# Shaping a minibinder around a tryptophan in a DUF402 protein

A tryptophan on a β-strand is the landmark of this binding site, with an aromatic patch and several acidic side chains nearby. The target is a DUF402 domain-containing protein from unclassified Chloroflexota, and the binder is a helical minibinder of 64 residues. All structures and outcomes here are computed, and none is a laboratory measurement.

Target sequence: MQSSEEFTVHKLDFQGHEVWRYAGRVLARHASSLTLEAVFDHDDEEFFGLRLQRGDRFVETYYIDRWYNVFAIYDGEQGGLKGWYCNIARPARIEANDLFAEDLALDLIVDRRGKWWVADEAEFEALPITKDDRRRASEALTELQRLASARAGPFSAQA

Starting binder sequence: MRIRKSELLEIILSILAHENLELPKRYFRRVINEESGDTISIETARRYLERLEKVLFEARIRNR

Predicted structure:
């Protein structure tokens, strides 16, 4: 089981300005989602209660019909789940081998026991986005919290 | 409680240059210069620094 296909992920701000881009190797494609693989390549660090080490795997799922993406983080040596990093964003767009995601600041970090933390609320509150965008982002955060508590969807075992 | 846009930008660009992250340098130059006036509030500066932290985190994730 292997895939050599790559996508370029374009990380955009709320106005569509490109902030960063990277290549991801395709692990899975479904009708409404794309799952990519990346590897942490830096000295050990703590990120919102998760301990990241060089070699840890990020299994990154982007959705074209949901206002979030979810990165599952696995220990590079032992292979065990460490937790999840979720980003609130407008639904991803896919064009050929390019994926575009407009970030809306809010993040949800979930440890493997299901405890979670919300990050960047101040930035989110300050964004000059429409009321509809704000509602959808807030609903997406609530949905992720519900899914994480239930171990459902992207937070299910083997998901 | 305001700081100069130029001072904030200098800090951010220095960090990004050390990390060799050219695309984010262009991004921050653009968005900070678009802020009105020569100064920004400490609250706004904090938000840009939080955004920088996220960019640094994401840049440390690489394709195998």
């Amino acid at each position: 089981m292997q895939s050599s296909e790559e996508f370029t992920v374009h990380k955009l701000d709320f106005q569509g300005h490109e902030v960063w881009r990277y290549a991801g190797r395709v692990l899975a494609r479904h009708a409404s989602s794309l799952t990519l693989e990346a590897v942490f390549d830096h000295d050990d660090e703590e990120f919102f209660g998760l301990r990241l080490q060089r070699g840890d795997r990020f299994v990154e799922t982007y959705y074209i019909d949901r206002w979030y993406n979810v990165f599952a983080i696995y220990d590079g040596e032992q292979g065990g789940l460490k937790g999840w990093y979720c980003n609130i964003a407008r639904p991803a767009r896919i064009e050929a081998n390019d994926l575009f995601a407009e970030d809306l600041a809010l993040d949800l970090i979930v440890d493997r026991r299901g405890k979670w933390w919300v990050a960047d609320e101040a930035e989110f509150e300050a964004l000059p986005i429409t009321k509809d965008d704000r509602r959808r982002a807030s609903e997406a955060l609530t949905e992720l919290q519900r899914l994480a508590s239930a171990r459902a969807g992207p937070f299910s075992a083997q998901a | 409680m305001r700081i100069r846009k130029s001072e904030l930008l200098e800090i951010i660009l220095s960090i990004l240059a050390h990390e060799n992250l050219e695309l984010p340098k262009r991004y921050f130059r653009r968005v900070i210069n678009e802020e009105s006036g020569d100064t920004i509030s400490i609250e706004t500066a904090r938000r840009y620094l939080e955004r920088l932290e996220k960019v640094l985190f994401e840049a440390r994730i690489r394709n195998r």

Initially, binder Leu21, Leu23, Pro24 and Ala59 gather around that tryptophan, target Trp20. The binder's second helix lies beside target Asp13, His17 and Val19, while its third reaches the aromatic patch around target Phe47 and Phe58. Each variant is built from the best design so far, called the working design, and compared with it. All replacements are in the binder.

## p.Arg62Asp

With p.Arg62Asp, predicted binding is weaker. Arg62, in the binder's C-terminal tail, only grazes target Ala38, Val39 and Asp41. Aspartate hydrogen-bonds to target Trp20 and rests against Tyr22, but sits close to Glu60. Repulsion between the carboxylates may outweigh those gains, and binder Leu23 and Arg47 also lose some packing.

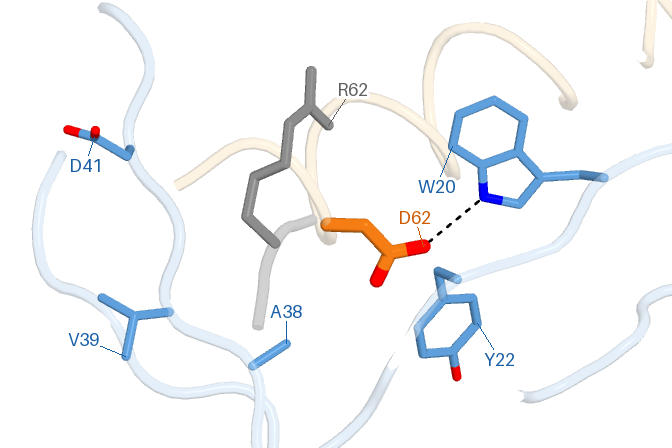
The p.Arg62Asp site, with the old side chain in gray, the new one in orange, and target Trp20, Tyr22, Val39 and Asp41 in blue. Here and below, any dashes link polar atoms that lie close in one sampled model; the description keeps to bonds found in a majority of the models.

## p.Glu58Asp/p.Ile61Met/p.Asn63Val/p.Arg64Tyr

Predicted affinity decreases with these replacements. Asp58 keeps the salt bridge to target Lys11, Met61 extends its packing to target Val39 and Phe40, and Val63 and Tyr64 engage the target where their predecessors hardly did. Binder Phe57, however, loses target Phe47. The cause is unresolved, but a busier interface is evidently not always a better one.

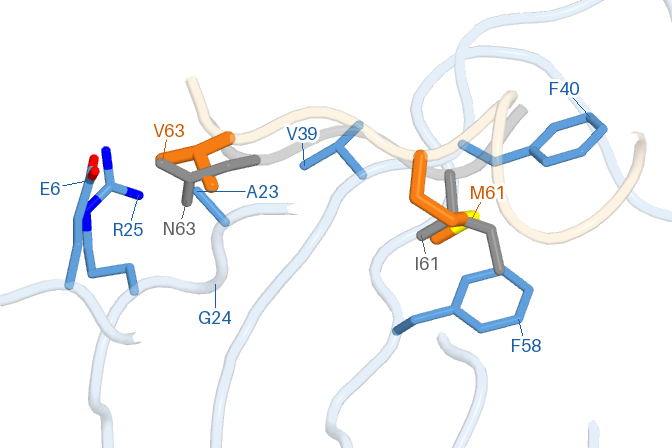
Replacements p.Ile61Met/p.Asn63Val with target Ala23, Gly24, Val39, Phe40 and Phe58.

## p.Tyr27Val/p.Val31Tyr/p.Val55Leu

This combination is computed to be unfavorable. In helix 2, Tyr27 hydrogen-bonds to target Asp13 and lies against His17 and Val19, whereas valine reaches only Val19. Tyr31 takes over the Asp13 bond, and Leu55 meets target Val19 and Trp20. Supplying the bond from another position apparently cannot replace the original ring's fit.

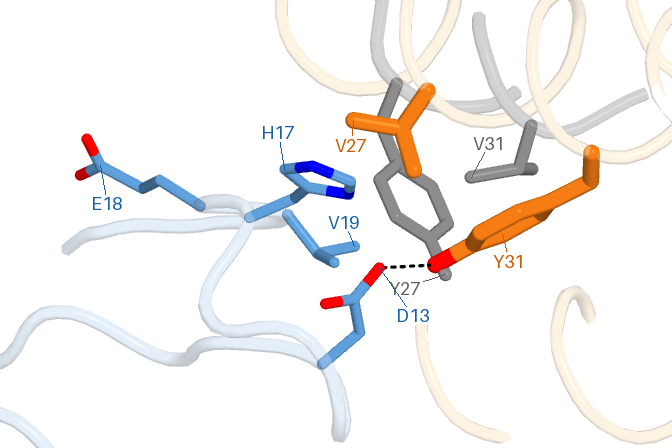
Replacements p.Tyr27Val/p.Val31Tyr beside target Asp13, His17 and Val19.

## p.Leu21Tyr/p.Pro24Ile/p.Glu34Arg/p.Glu58Gln

Predicted binding is much weaker for this variant, and the binder cannot be placed reliably. Leu21 and Pro24 normally touch target Trp20, and Glu58 pairs with target Lys11. Disturbing both packing and charge pairing could explain the decline, but no replacement is isolated.

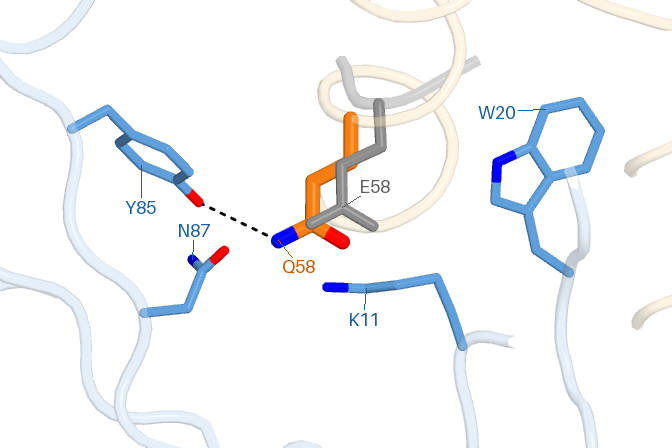
The p.Glu58Gln position among target Lys11, Trp20, Tyr85 and Asn87.

## p.Tyr27Arg/p.Lys54Ser/p.Arg62Phe/p.Arg64Leu

Here predicted affinity decreases sharply, leaving no dependable bound arrangement. The variant removes both the Tyr27 ring and the Lys54 charge that pairs with target Asp103 and Asp107. Either loss could matter, as could the tail replacements.

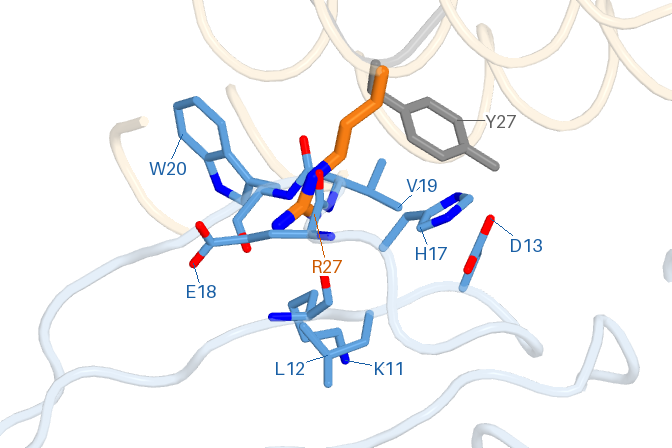
The p.Tyr27Arg site, overlaid on the working design's pose, with target Asp13, His17 and Val19.

## p.Tyr27Lys

On its own, p.Tyr27Lys is computed to be highly unfavorable, and the binder's placement becomes uncertain. Lysine might seem a natural partner for target Asp13. Tyrosine, though, combines a hydrogen-bond donor with a broad, rigid surface for target His17 and Val19, which a flexible charged chain probably cannot imitate.

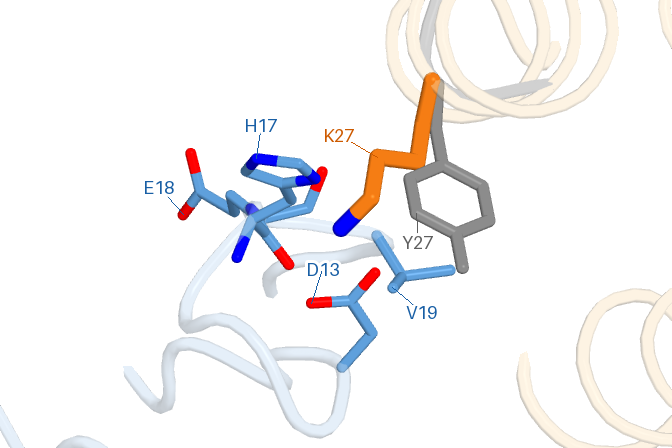
Variant p.Tyr27Lys, superimposed on the working design's pose, near target Asp13, His17 and Val19.

## p.Asn63Leu

Predicted affinity is essentially unchanged by p.Asn63Leu, so it is not kept. Leucine turns glancing tail contacts into packing against target Glu6, Ala23, Gly24 and Arg25. This partly charged surface may offer little reward for a hydrophobic side chain.

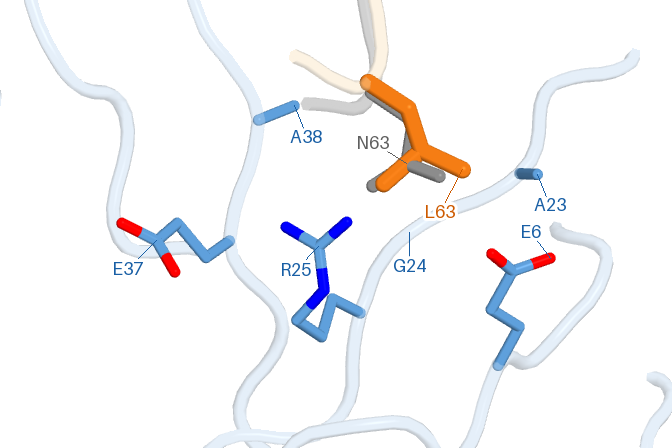
Replacement p.Asn63Leu alongside target Glu6, Ala23, Gly24 and Arg25.

## p.Tyr27Phe/p.Glu34Ser/p.Glu50Asp/p.Arg62Tyr

Together these make predicted binding far weaker, with no trustworthy geometry to inspect. Phe27 lacks the hydroxyl that bonds to target Asp13, and Asp50 preserves a negative charge at a position near target Asp120 and Glu123. The missing hydroxyl is a plausible cause, though not a demonstrated one.

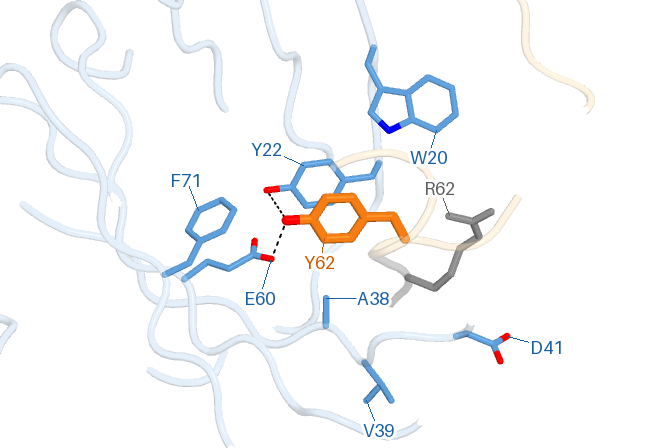
The p.Arg62Tyr position with target Trp20, Tyr22, Glu60 and Phe71.

## p.Phe57Tyr

Adding a hydroxyl through p.Phe57Tyr decreases predicted affinity. Phe57, on helix 3, nestles among target Phe47, Leu52, Phe58 and Tyr85, but tyrosine retains only Phe47. Binder Arg60 also loses its hydrogen bond to target His42. The hydrophobic pocket seems poorly suited to a polar tip.

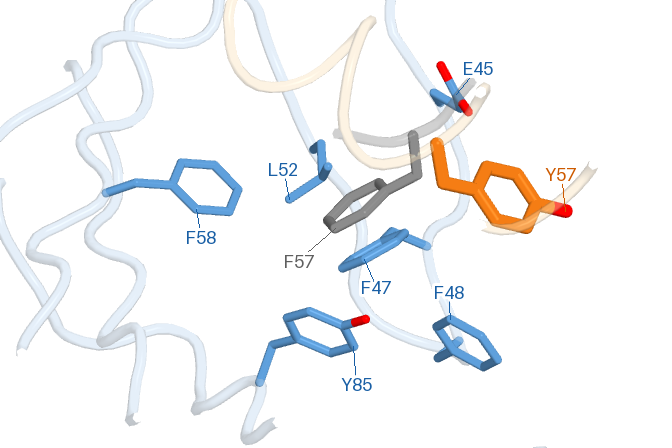
Replacement p.Phe57Tyr amid target Phe47, Leu52, Phe58 and Tyr85.

## p.Leu21Ile/p.Val55Leu/p.Arg60Leu/p.Arg62Phe

This set is computed to be strongly unfavorable. Ile21 still touches target Trp20, Leu55 meets Val19, and Phe62 finds Trp20, Tyr22 and Phe71. Leu60 keeps packing but gives up arginine's salt bridge to target Glu45 and its hydrogen bonds to His42 and the Asp41 backbone. Those polar losses may outweigh the added hydrophobic contact.

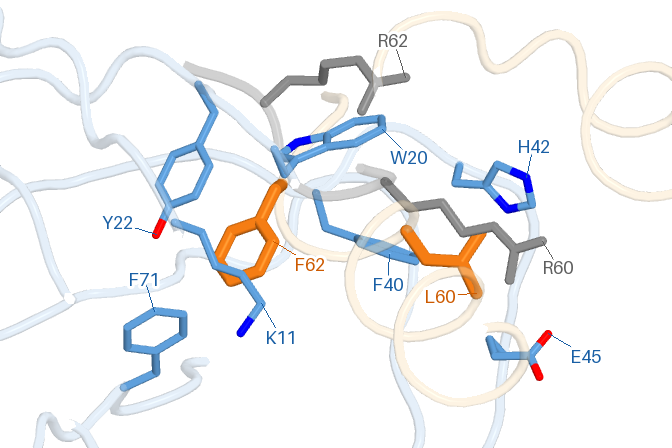
Replacements p.Arg60Leu/p.Arg62Phe with target Trp20, Tyr22, Phe40, His42 and Glu45.

## p.Pro24Asp/p.Lys54Arg/p.Arg60Leu/p.Arg62Asn

A large decrease in predicted affinity follows these replacements, and the new contacts cannot be read with confidence. Asp24 puts a charge where proline lay against target Trp20, and Leu60 again cannot pair with target Glu45. Both are suspects, but their effects are not separated from the others.

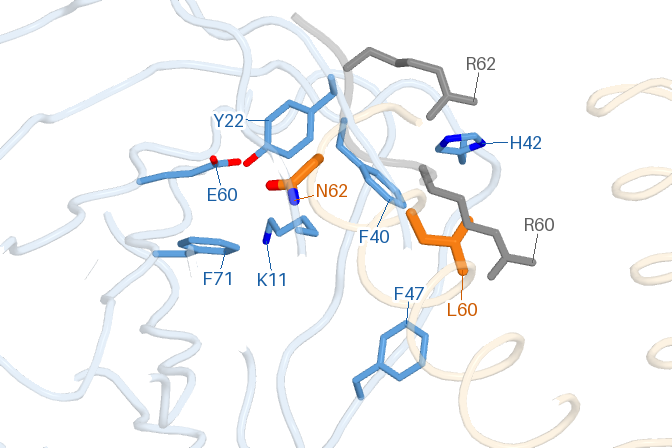
Replacements p.Arg60Leu/p.Arg62Asn near target Tyr22, Phe40, His42 and Phe47.

## p.Leu23Ile

With p.Leu23Ile, predicted binding stays about the same. This helix 2 residue keeps target Glu18 and Arg21 while losing Trp20, suggesting that leucine's exact shape is dispensable. The starting sequence remains the working design.

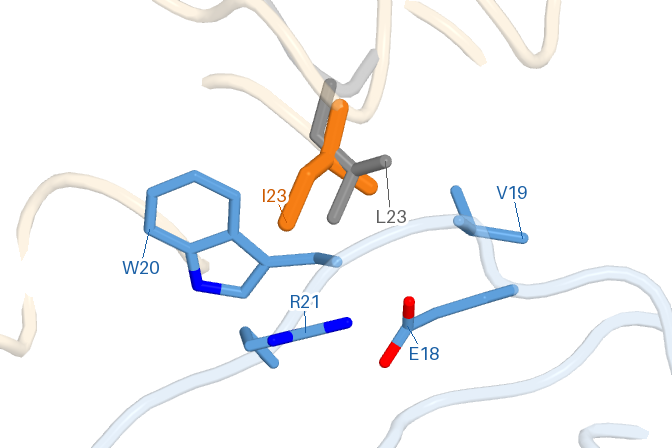
Replacement p.Leu23Ile beside target Glu18, Trp20 and Arg21.

## p.Leu23Gln

With p.Leu23Gln, predicted binding is stronger. Glutamine trades leucine's packing against target Glu18, Trp20 and Arg21 for a hydrogen bond to the Arg21 backbone. An amide may suit the accessible polar groups of this strand better than a hydrocarbon does. Elsewhere, binder Glu58 gains target Tyr85, and binder Arg62 meets Trp20 as Leu21 leaves it. This variant becomes the working design.

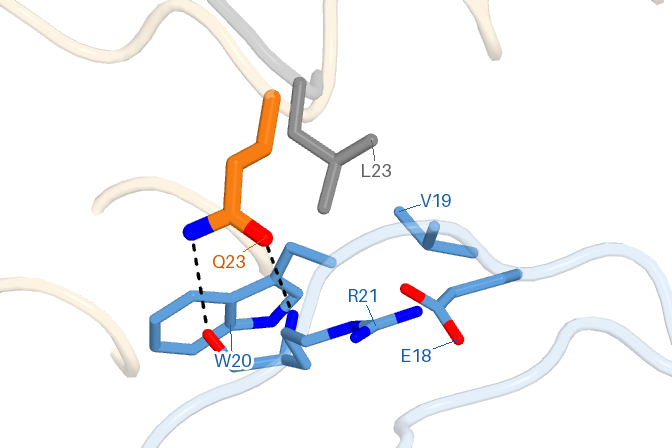
Replacement p.Leu23Gln beside target Glu18, Trp20 and Arg21.

## p.Arg30Phe/p.Glu53Tyr/p.Glu58Trp/p.Arg60Phe

Predicted affinity increases with this combination, and all its replacements are carried forward. Phe30 keeps the packing against target His17 without arginine's hydrogen bond. Where Glu53 had no lasting contact, Tyr53 lies against target Phe47 and Phe48 and bonds to the Phe48 backbone.

Trp58 exchanges polar links to target Lys11 and Tyr85 for packing against Lys11, Val19, Trp20 and Asp103. Phe60 loses the salt bridge to target Glu45 but adds Phe47 and, unlike the earlier Leu60, preserves the backbone bond to Asp41. Better coverage of the aromatic patch probably helps, although the credit belongs to the group.

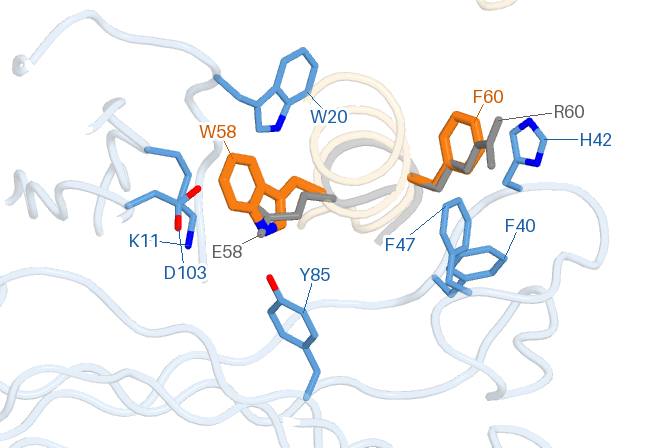
Replacements p.Glu58Trp/p.Arg60Phe among target Lys11, Trp20, Phe40, His42 and Phe47.

## p.Arg62Gly

The p.Arg62Gly replacement is computed to be roughly neutral and is not adopted. Glycine loses the contact with target Asp41 but keeps the backbone hydrogen bond to Val39, so the arginine side chain appears to contribute little here.

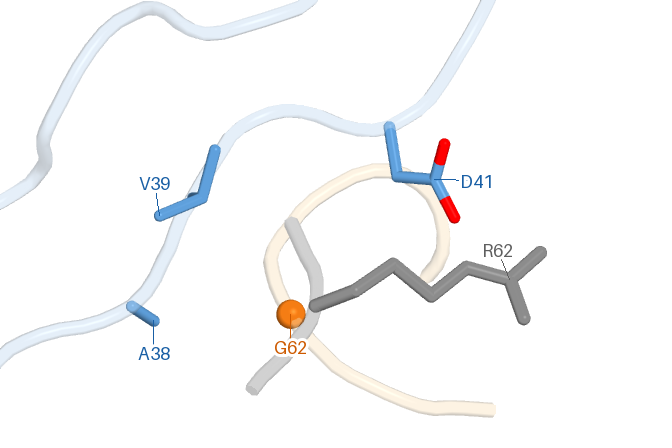
Replacement p.Arg62Gly with target Ala38, Val39 and Asp41.

## p.Tyr27Phe/p.Phe30Asp/p.Val31Ile/p.Tyr53Arg

Predicted binding is weaker with this set. Phe27 loses the bond to target Asp13, neither it nor Asp30 holds target His17, and Ile31 finds no stable partner. Arg53 gains a salt bridge to target Glu45 and a bond to the Glu46 backbone but leaves Phe48. The new polar links seemingly fail to repay these losses.

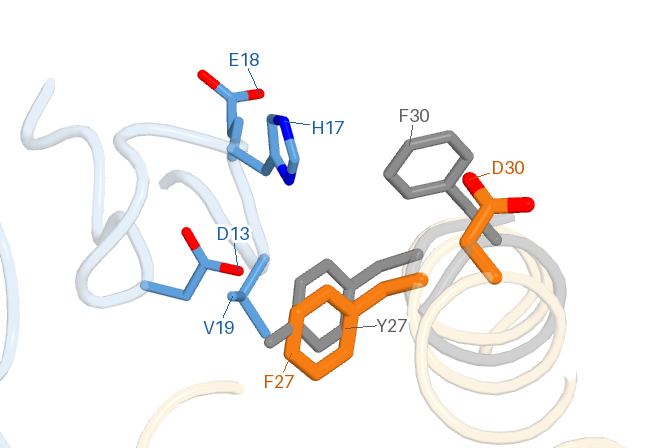
Replacements p.Tyr27Phe/p.Phe30Asp near target Asp13, His17 and Val19.

## p.His18Lys/p.Lys25Ala/p.Arg62Gly

This variant is computed to be favorable and becomes the working design. Positions 18 and 25, in helices 1 and 2, have no persistent target contact before or after. Gly62 retains its backbone bond to target Val39, and binder Gln23 gains packing against target Val19. Since p.Arg62Gly alone is neutral, the other replacements or the combination presumably matter, but the contacts do not show how.

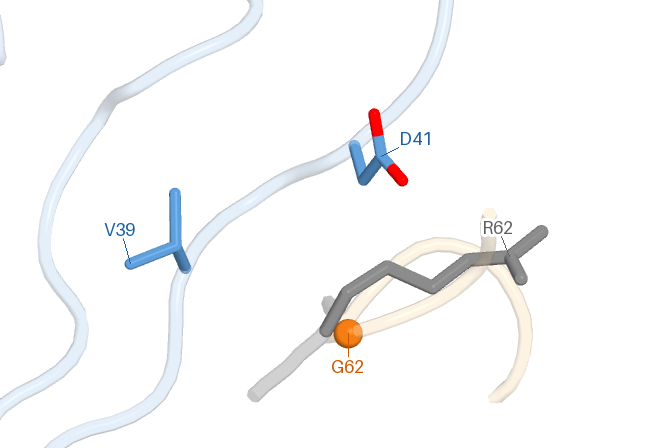
Replacement p.Arg62Gly beside target Val39 and Asp41.

## The final design

The last working design is the best overall, with predicted binding far stronger than at the start and a confidently modelled interface. It carries p.His18Lys/p.Leu23Gln/p.Lys25Ala/p.Arg30Phe/p.Glu53Tyr/p.Glu58Trp/p.Arg60Phe/p.Arg62Gly.

Final binder sequence: MRIRKSELLEIILSILAKENLEQPARYFRFVINEESGDTISIETARRYLERLYKVLFWAFIGNR

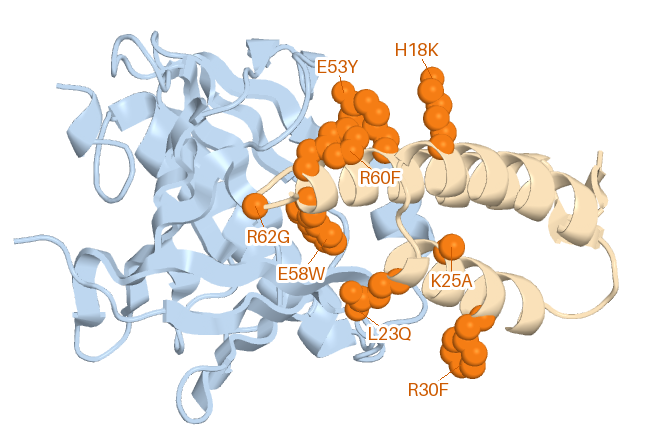
The final complex, with the target in pale blue, the binder in pale orange and side chains that differ from the start as orange spheres.

## What this target wants

On binder helix 2, the predictions favor Tyr27, whose ring and hydroxyl serve target Asp13, His17 and Val19. They also favor a hydrogen-bonding amide, Gln23, which in the final complex bonds to target Glu18. Nonpolar Leu21, Pro24 and Ala59 cover target Trp20.

On helix 3, they favor Phe57 in the hydrophobic pocket and, as a group with Phe30, the aromatics Tyr53, Trp58 and Phe60. Binder Lys54 and Arg51 complement the target's acidic residues, though neither is tested alone. Positions 60 and 62 make backbone bonds to target Asp41 and Val39, and glycine suffices at 62.

The predictions disfavor lysine at 27, a hydroxyl on the ring at 57 and aspartate at 62, and they show no benefit from simply adding hydrophobic contacts along the tail.